Antibody variants against a DUF3806 domain-containing protein

The surface covered by this antibody Fv is a largely helical face of a DUF3806 domain-containing protein from Alteromonadaceae, bordered by strands and loops. Aromatic and aliphatic side chains lie there among acidic and amide groups. All structures and outcomes described here are computed, and none has been measured.

Target sequence: MIMSASEITELMESSSLDAVKVTAEEFNMTLDFSVQSVALVDDILLSFLDRYNEQALEEQAVFTLCNLYGAYVGEVFRRNVGGDWVHEQKDNADFVFVSLHQHTYTFSGICYERLVNDSNTSIMKYFAIAMENAKQ

Starting antibody: VH: QLQLQESGPGLVKPSETLTLTCTVSGGSSSERIYKLVWIRQPPGKGLEWIGHILTGFGVEYNPSLKSRVTVSVDTSKNQFSLKLNSVAATDTALYYCARETYGRKGERTVIWGQGTLVTVSS VL: QSALTQPASVSGSPGQSITISCTGTSSDSVFVDYVSWYQQHPGKAPELMIYKVTKRASGVSDRFSGSKSGNTASLTISGLQAEDEADYYCSSRYKVIGEVFGGGTKLTVL

In silico complex, binder last:
């Protein structure tokens, strides 16, 4: 079942607030939905990796963190740049992303790349590219 | 022990749609998050990334192909697919699928299919 | 026109060391910091040899090593053997999460 625009927007906003709460509780850091705070997400994901010191995060925990911080970054983008949350169901898979000017941004996927694949993957750099696309 | 095998037509006419399927077999995998990649190699030339899907998250495409390409997955059949619309002779290539995962300490594993040759000929 | 430039060919004799370069056209150091190397024998699929610039994939001989300096990554093969004769491709990130391959380097063992 595809969620309505208002339903997916409420879910993602709630998830972004959960990211704020987790960040404060786990690291005593403040996420304020500013563009600058996206660089803090880079640091926060690295801090989760460092805290577990090569001990594997369970797959479900990885999924949860990526969705929380992806929602946060997506909300920063929506509030400061523009776009709308979109929920699509395609080939028995669900996709949630921000759409603006014929571009789609899956910020949770960038979080996954940084958390799992390569800690040099920068969410802030991806966000900056998305902002540049919005100017054109 | 996982194995990937591409399947599809060997010959496609210009302007038609190329559809390829990659089937995963040969073992068991419990990962829910992995990257499914399509790469092609024109005869006598180098490798070109077409696009990928990160299961549970989303898709990314090579900008040069984005208007014509779709990647999809059917986890119930252990298959994933490539559709490339409006093919031309320059789409003639050996097409590979690949599956990429990362281990607990960041160890990268990439399993490639054997490739399937697609010729676009009028 | 690849964003990663490799020499078209290199050659060496058994027992020698050779180096294959992969130079980015971008000044972004993150771009070079995620370089992987693939080996492809004729008629076979590529195999991952090196990832994250220096890390060997499982089962890859320690004769293969990776490094970087500035905007250039390098694959070094020491103790060259006949079976090392193959095409070698570097790859890296493209627009953060995509991928781009170098043009490939044919290694000939004389």
């Amino acid at each position: 079942m595809i969620m309505s625009a208002s339903e997916i927007t409420e879910l993602m906003e709630s998830s972004s607030l959960d990211a704020v709460k987790v960040t404060a509780e786990e690291f005593n850091m403040t996420l304020d939905f500013s563009v600058q705070s996206v660089a803090l997400v880079d640091d926060i994901l690295l801090s989760f990796l460092d805290r577990y010191n090569e001990q594997a995060l369970e797959e479900q925990a990885v999924f949860t963190l990526c969705n929380l911080y992806g929602a946060y970054v997506g909300e920063v983008f929506r509030r400061n740049v523009g776009g709308d949350w979109v929920h699509e169901q395609k080939d028995n898979a669900d996709f949630v992303f921000v759409s603006l000017h014929q571009h789609t941004y899956t910020f949770s996927g960038i979080c996954y790349e940084r958390l799992v694949n390569d800690s040099n993957t920068s969410i802030m750099k991806y966000f900056a590219i998305a902002m540049e696309n919005a100017k054109q | 022990q996982l194995q990937l095998q591409e399947s599809g037509p060997g010959l496609v006419k210009p302007s038609e749609t190329l559809t390829l399927t990659c089937t995963v077999s040969g073992g068991s995998s419990s990962e829910r998050i992995y990257k499914l990649v399509w790469i092609r190699q024109p005869p006598g030339k180098g490798l070109e990334w077409i696009g990928h899907i990160l299961t549970g998250f989303g898709v990314e495409y090579n900008p040069s192909l984005k208007s014509r390409v779709t990647v999809s997955v059917d986890t119930s059949k252990n298959q994933f697919s490539l559709k490339l619309n409006s093919v031309a002779a320059t789409d003639t290539a050996l097409y590979y699928c690949a599956r990429e995962t990362y281990g607990r300490k960041g160890e990268r594993t990439v399993i490639w299919g054997q490739g399937t040759l697609v010729t676009v000929s009028s | 026109q690849s964003a990663l430039t490799q020499p078209a060919s290199v050659s060496g004799s058994p027992g020698q060391s050779i180096t294959i370069s992969c130079t980015g056209t971008s000044s972004d150091s993150v771009f070079v910091d995620y370089v992987s190397w693939y080996q492809q024998h004729p008629g076979k699929a590529p195999e991952l040899m090196i990832y994250k610039v220096t890390k060997r994939a499982s089962g890859v001989s320690d004769r293969f090593s990776g490094s970087k300096s500035g905007n250039t990554a390098s694959l070094t093969i020491s103790g060259l053997q006949a079976e090392d004769e193959a095409d070698y491709y570097c790859s890296s990130r493209y627009k953060v999460i995509g991928e781009v391959f170098g043009g490939g380097t044919k290694l000939t063992v004389l």

Numbering runs sequentially along each chain. Initially, heavy-chain Phe57 lies against target Phe63, Cys66, Ser108, Gly109 and Tyr112, while heavy-chain Lys35 and light-chain Arg93 form salt bridges with target Glu113. Each variant is compared with the parent sequence, meaning the best design up to that point.

The light-chain K95I variant is impaired in predicted binding. Lys95, in CDR-L3, only grazes target Tyr126 and Ile129. Isoleucine might seem suited to such neighbours, but the variant has no reliably modelled pose, and the contacts do not explain the loss.

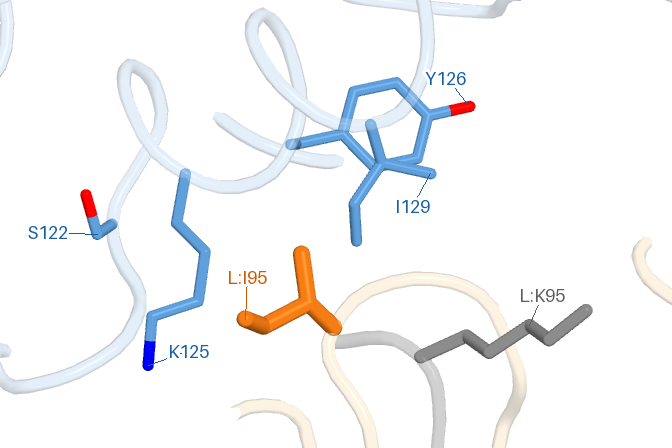
Light-chain K95I overlaid on the parent pose, with the old side chain gray, the new one orange, and target Ser122, Lys125, Tyr126 and Ile129 blue. Here and below, any dashes link polar atoms that lie close in one sampled model; a bond that most other predictions lack is treated as absent in the text.

With heavy-chain R108I, computed affinity worsens. Arg108, in CDR-H3, has no lasting contact with the target, yet its replacement leaves the antibody's placement uncertain. Any effect is presumably indirect, through loop shape or charge.

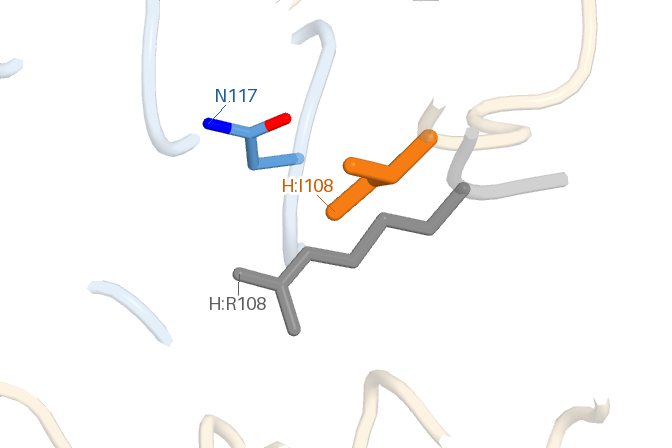
Heavy-chain R108I with target Asn117.

Against the parent sequence, heavy-chain E100K likely loses on modelled binding. Glu100, also in CDR-H3, just reaches target Asn117, and the lysine variant cannot be placed with confidence. Reversing the charge may disturb a loop that already carries several basic residues.

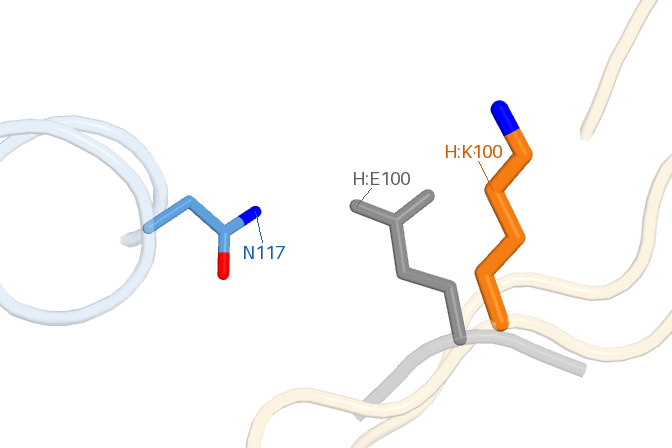
Heavy-chain E100K with target Asn117.

The heavy-chain F57R variant is severely impaired in predicted binding. The CDR-H2 phenylalanine rests on the helical patch around target Phe63, Gly109 and Tyr112, whereas arginine yields no dependable pose. A charged guanidinium group is probably costly to bury on this mostly nonpolar surface.

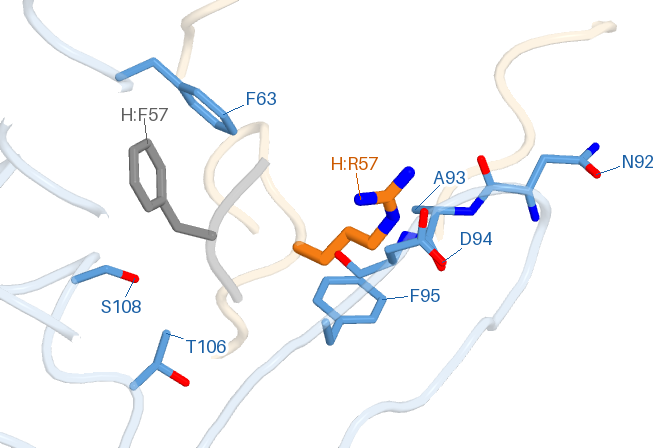
Heavy-chain F57R overlaid on the parent pose, near target Phe63, Phe95, Thr106 and Ser108.

With heavy-chain F57N, expected affinity also falls sharply. Asparagine is neutral, but it is small and polar, and again no convincing complex emerges. Together, the two substitutions suggest that the patch needs the broad hydrophobic surface that phenylalanine supplies.

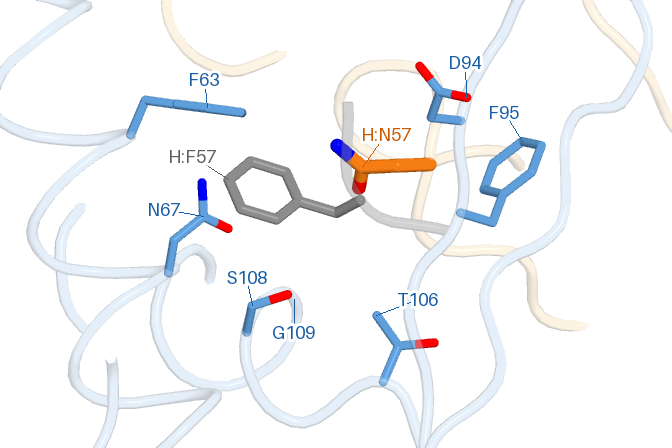
Heavy-chain F57N overlaid on the parent pose, near target Phe63, Asn67, Ser108 and Gly109.

Heavy-chain E31S + light-chain K95E likely wins over the parent sequence on predicted binding. In CDR-H1, Glu31 brushes target Glu59, whereas Ser31 hydrogen-bonds to it, plausibly replacing repulsion between two acids with a favourable pairing. In CDR-L3, Glu95 settles against target Ile129, which the lysine only skimmed. Heavy-chain Tyr102 also gains packing with target Tyr112, while heavy-chain Arg32 loses its packing with target Glu59. Neither mutation is tested alone, so the credit cannot be divided, and both enter the parent sequence.

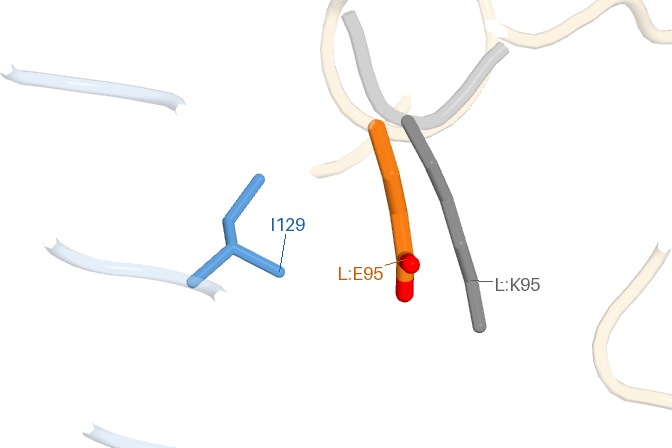
Light-chain K95E with target Ile129.

The light-chain K52T variant is impaired in computed binding. Lys52, in CDR-L2, donates a hydrogen bond to the backbone of target Asn117, while threonine, probably too short to reach, makes no stable contact. Light-chain Arg93 gains packing with target Glu113, but heavy-chain Leu54, Ser76 and Tyr102 lose contacts with target Gly109, Asn92 and Tyr112, respectively. Lys52 is retained.

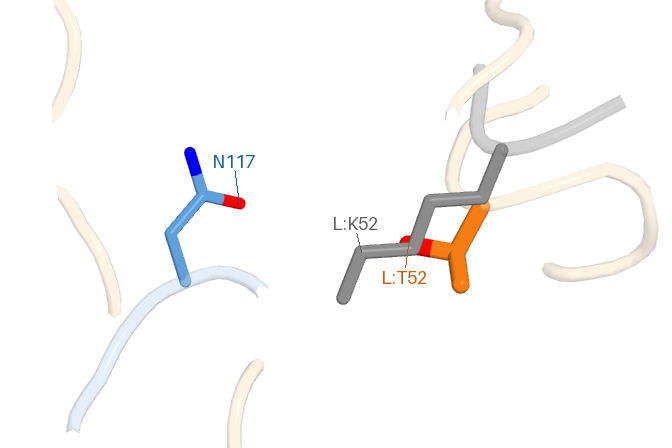
Light-chain K52T with target Asn117.

With heavy-chain V59P, predicted affinity is roughly maintained. Val59, in CDR-H2, has a marginal contact with target Thr106, and proline has no consistent partner. Light-chain Tyr34 gains a hydrogen bond to the backbone of target Asn120 as heavy-chain Tyr102 loses its packing with target Tyr112. These shifts may offset each other, and the parent sequence stays as it is.

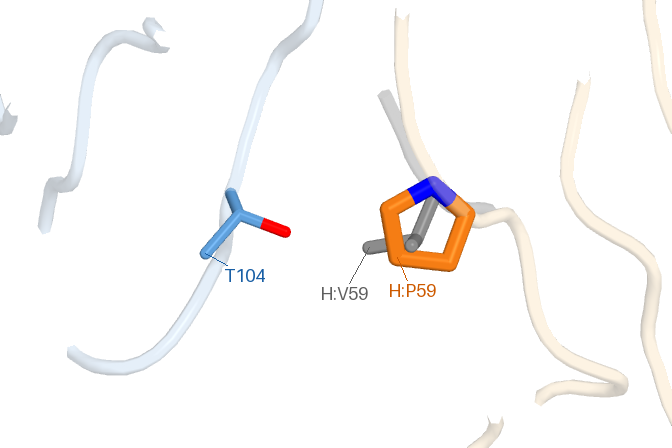
Heavy-chain V59P with target Thr104.

Against the parent sequence, heavy-chain S31R + G58H likely loses by a wide margin on modelled binding. The pair removes the serine that hydrogen-bonds to target Glu59 and adds a ring where Gly58, in CDR-H2, lightly meets target Phe95 and Thr106. No reliable pose results. Crowding by histidine is plausible, but either mutation could be responsible.

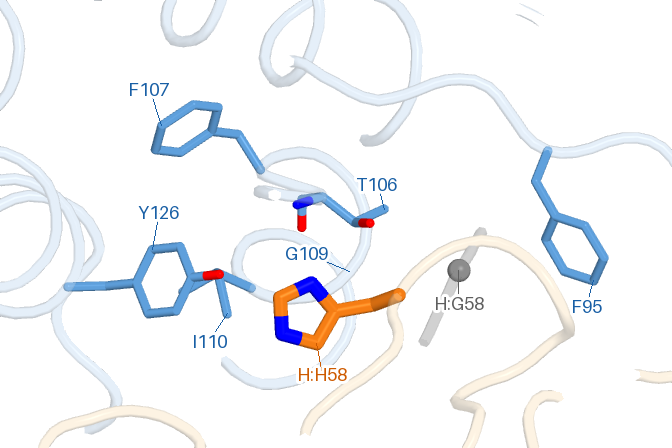
Heavy-chain G58H overlaid on the parent pose, near target Phe95, Thr106, Phe107 and Ile110.

The heavy-chain R108I variant, now built on the parent sequence carrying heavy-chain Ser31 and light-chain Glu95, is improved in predicted binding. Where arginine had no persistent contact, isoleucine grazes target Asn117, and light-chain Tyr34 and Lys52 both gain packing against that residue. The smaller, neutral side chain may let these loops close around the asparagine. The mutation is carried forward, and its opposite result in the starting antibody shows how much the surrounding sequence can matter.

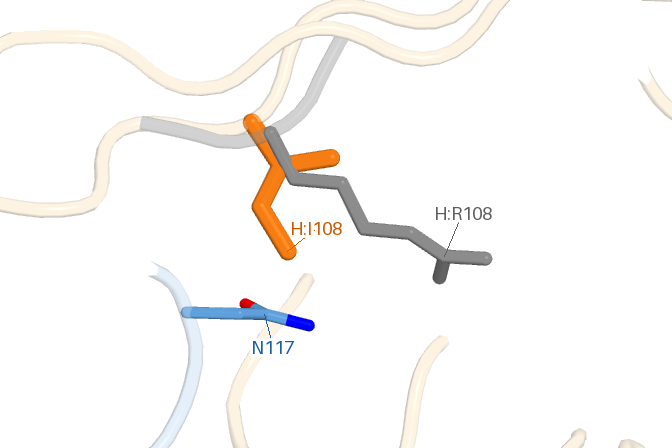
Heavy-chain R108I beside target Asn117.

With heavy-chain I33W, computed affinity drops steeply. Ile33, in CDR-H1, fits against target Glu59, Phe63 and Tyr112 and makes a backbone hydrogen bond to Glu59. The tryptophan variant has no well-defined placement, which suggests that the indole is too large for this space despite its aromatic surroundings.

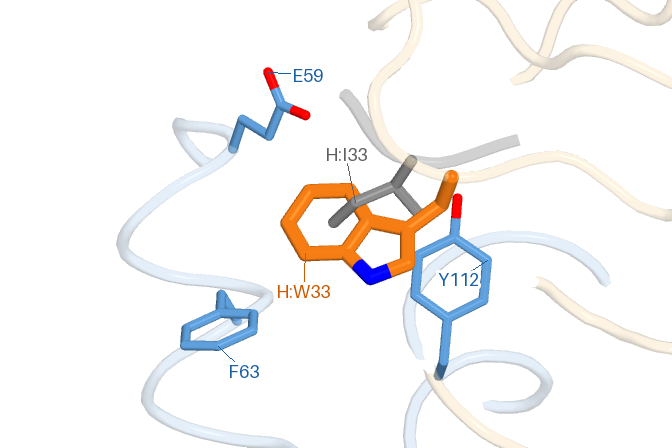
Heavy-chain I33W with target Glu59, Phe63 and Tyr112.

Heavy-chain I53L likely ties with the parent sequence on predicted binding. Both isomers lie against Phe95 on a target strand, so this CDR-H2 position appears indifferent to where the side chain branches. Ile53 is kept.

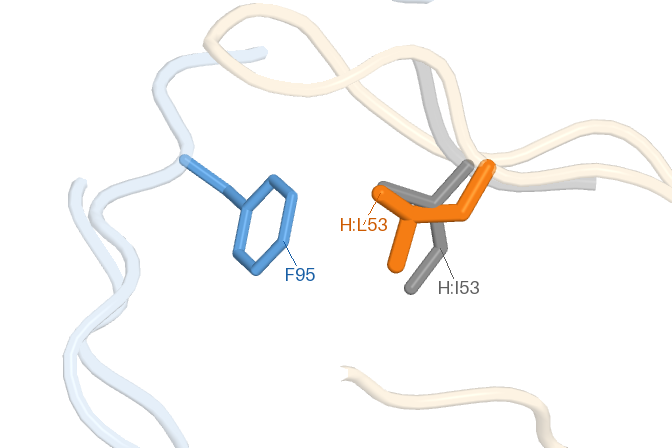
Heavy-chain I53L with target Phe95.

The heavy-chain V59P variant, made this time alongside heavy-chain Ile108, is improved in modelled binding. Proline, like valine, only brushes target Thr106, and the contacts change elsewhere. Heavy-chain Glu60 gains packing with target Tyr126, and heavy-chain Lys66 and Tyr102 gain hydrogen bonds to target His103 and Glu113, respectively, although heavy-chain Ile33 loses its backbone bond to target Glu59. Proline restricts the backbone and may hold CDR-H2 in a shape that suits this background. It joins the parent sequence.

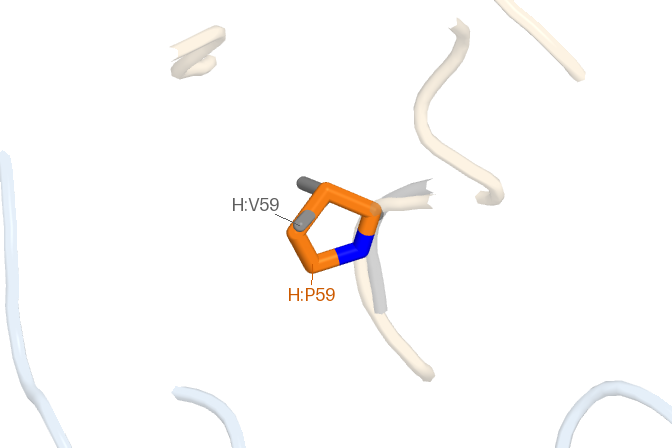
Heavy-chain V59P, with no target residue near enough to be drawn.

With light-chain Y34N, expected affinity worsens greatly. Tyr34, in CDR-L1, hydrogen-bonds to target Asn117 and covers both Asn117 and Asp118, whereas asparagine packs and hydrogen-bonds only with Asp118. Light-chain Lys52 also loses a hydrogen bond to target Asn117, and target Glu113 loses both its salt bridge with light-chain Arg93 and its hydrogen bond with heavy-chain Tyr102. Heavy-chain Ile33 regains its backbone bond to target Glu59, evidently without compensating. The tyrosine ring seems to support a wider polar network.

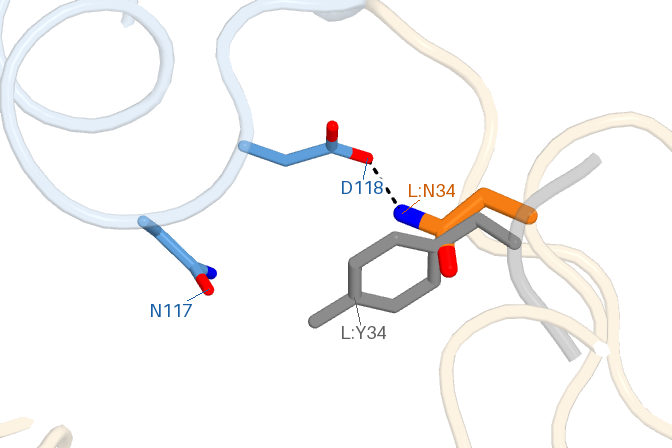
Light-chain Y34N with target Asn117 and Asp118.

Against the parent sequence, heavy-chain I53E likely loses heavily on predicted binding. Isoleucine offers target Phe95 a nonpolar surface, and with glutamate the complex cannot be modelled confidently. Since leucine is tolerated, the probable cause is the cost of taking a carboxylate out of water to face an aromatic ring.

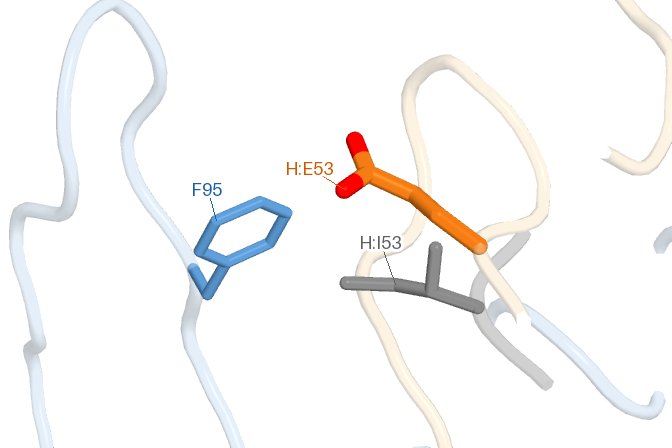
Heavy-chain I53E with target Phe95.

The heavy-chain G58Y variant is severely impaired in computed binding. Glycine sits just within reach of target Phe95 and Thr106, and tyrosine leaves the pose unresolved. This single mutation implicates position 58 directly and agrees with the result for the histidine-containing pair. There may be no room for a ring, or the loop may need a backbone conformation that favours glycine.

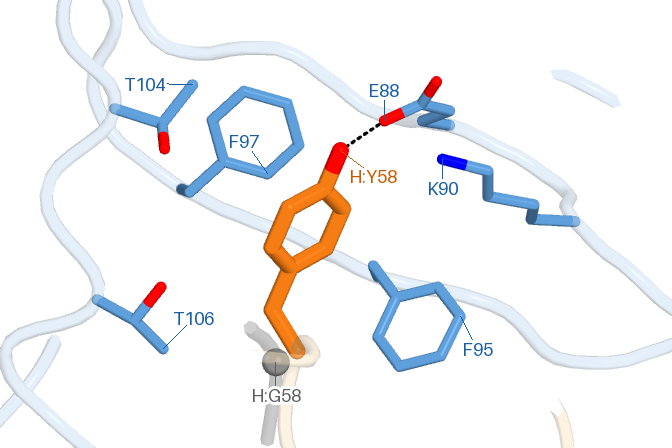
Heavy-chain G58Y with target Lys90, Phe95, Phe97 and Thr106.

The best design overall carries heavy-chain E31S + V59P + R108I and light-chain K95E. It is predicted to bind far better than the starting antibody, and its interface is modelled with confidence.

Final antibody: VH: QLQLQESGPGLVKPSETLTLTCTVSGGSSSSRIYKLVWIRQPPGKGLEWIGHILTGFGPEYNPSLKSRVTVSVDTSKNQFSLKLNSVAATDTALYYCARETYGRKGEITVIWGQGTLVTVSS VL: QSALTQPASVSGSPGQSITISCTGTSSDSVFVDYVSWYQQHPGKAPELMIYKVTKRASGVSDRFSGSKSGNTASLTISGLQAEDEADYYCSSRYEVIGEVFGGGTKLTVL

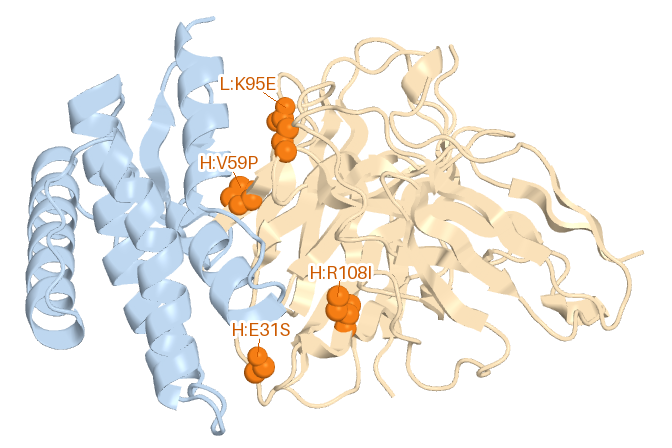
The final complex, with the target pale blue, the antibody pale orange and the side chains that differ from the start as orange spheres.

For this target, the predictions favour a closely fitted hydrophobic centre on the heavy chain. It consists of phenylalanine at 57 against the target patch around Phe63 and Tyr112, a moderately sized aliphatic residue such as isoleucine at 33, and isoleucine or leucine at 53 against target Phe95. Around it they favour polar partners with sufficient reach: light-chain Tyr34 and Lys52 at target Asn117, with heavy-chain Lys35 and Tyr102 and light-chain Arg93 meeting target Glu113 in the final model. Heavy-chain Ser31 at target Glu59 and light-chain Glu95 at target Ile129 are favoured as a pair. Heavy-chain Ile108 helps once that pair is present, and heavy-chain Pro59 once Ile108 is added.

In the heavy chain, the predictions argue against polar or charged residues at 57, an acid at 53, bulky rings at 33 or 58, and lysine at 100. In the light chain, they disfavour shortening Tyr34 or Lys52 and placing isoleucine at 95.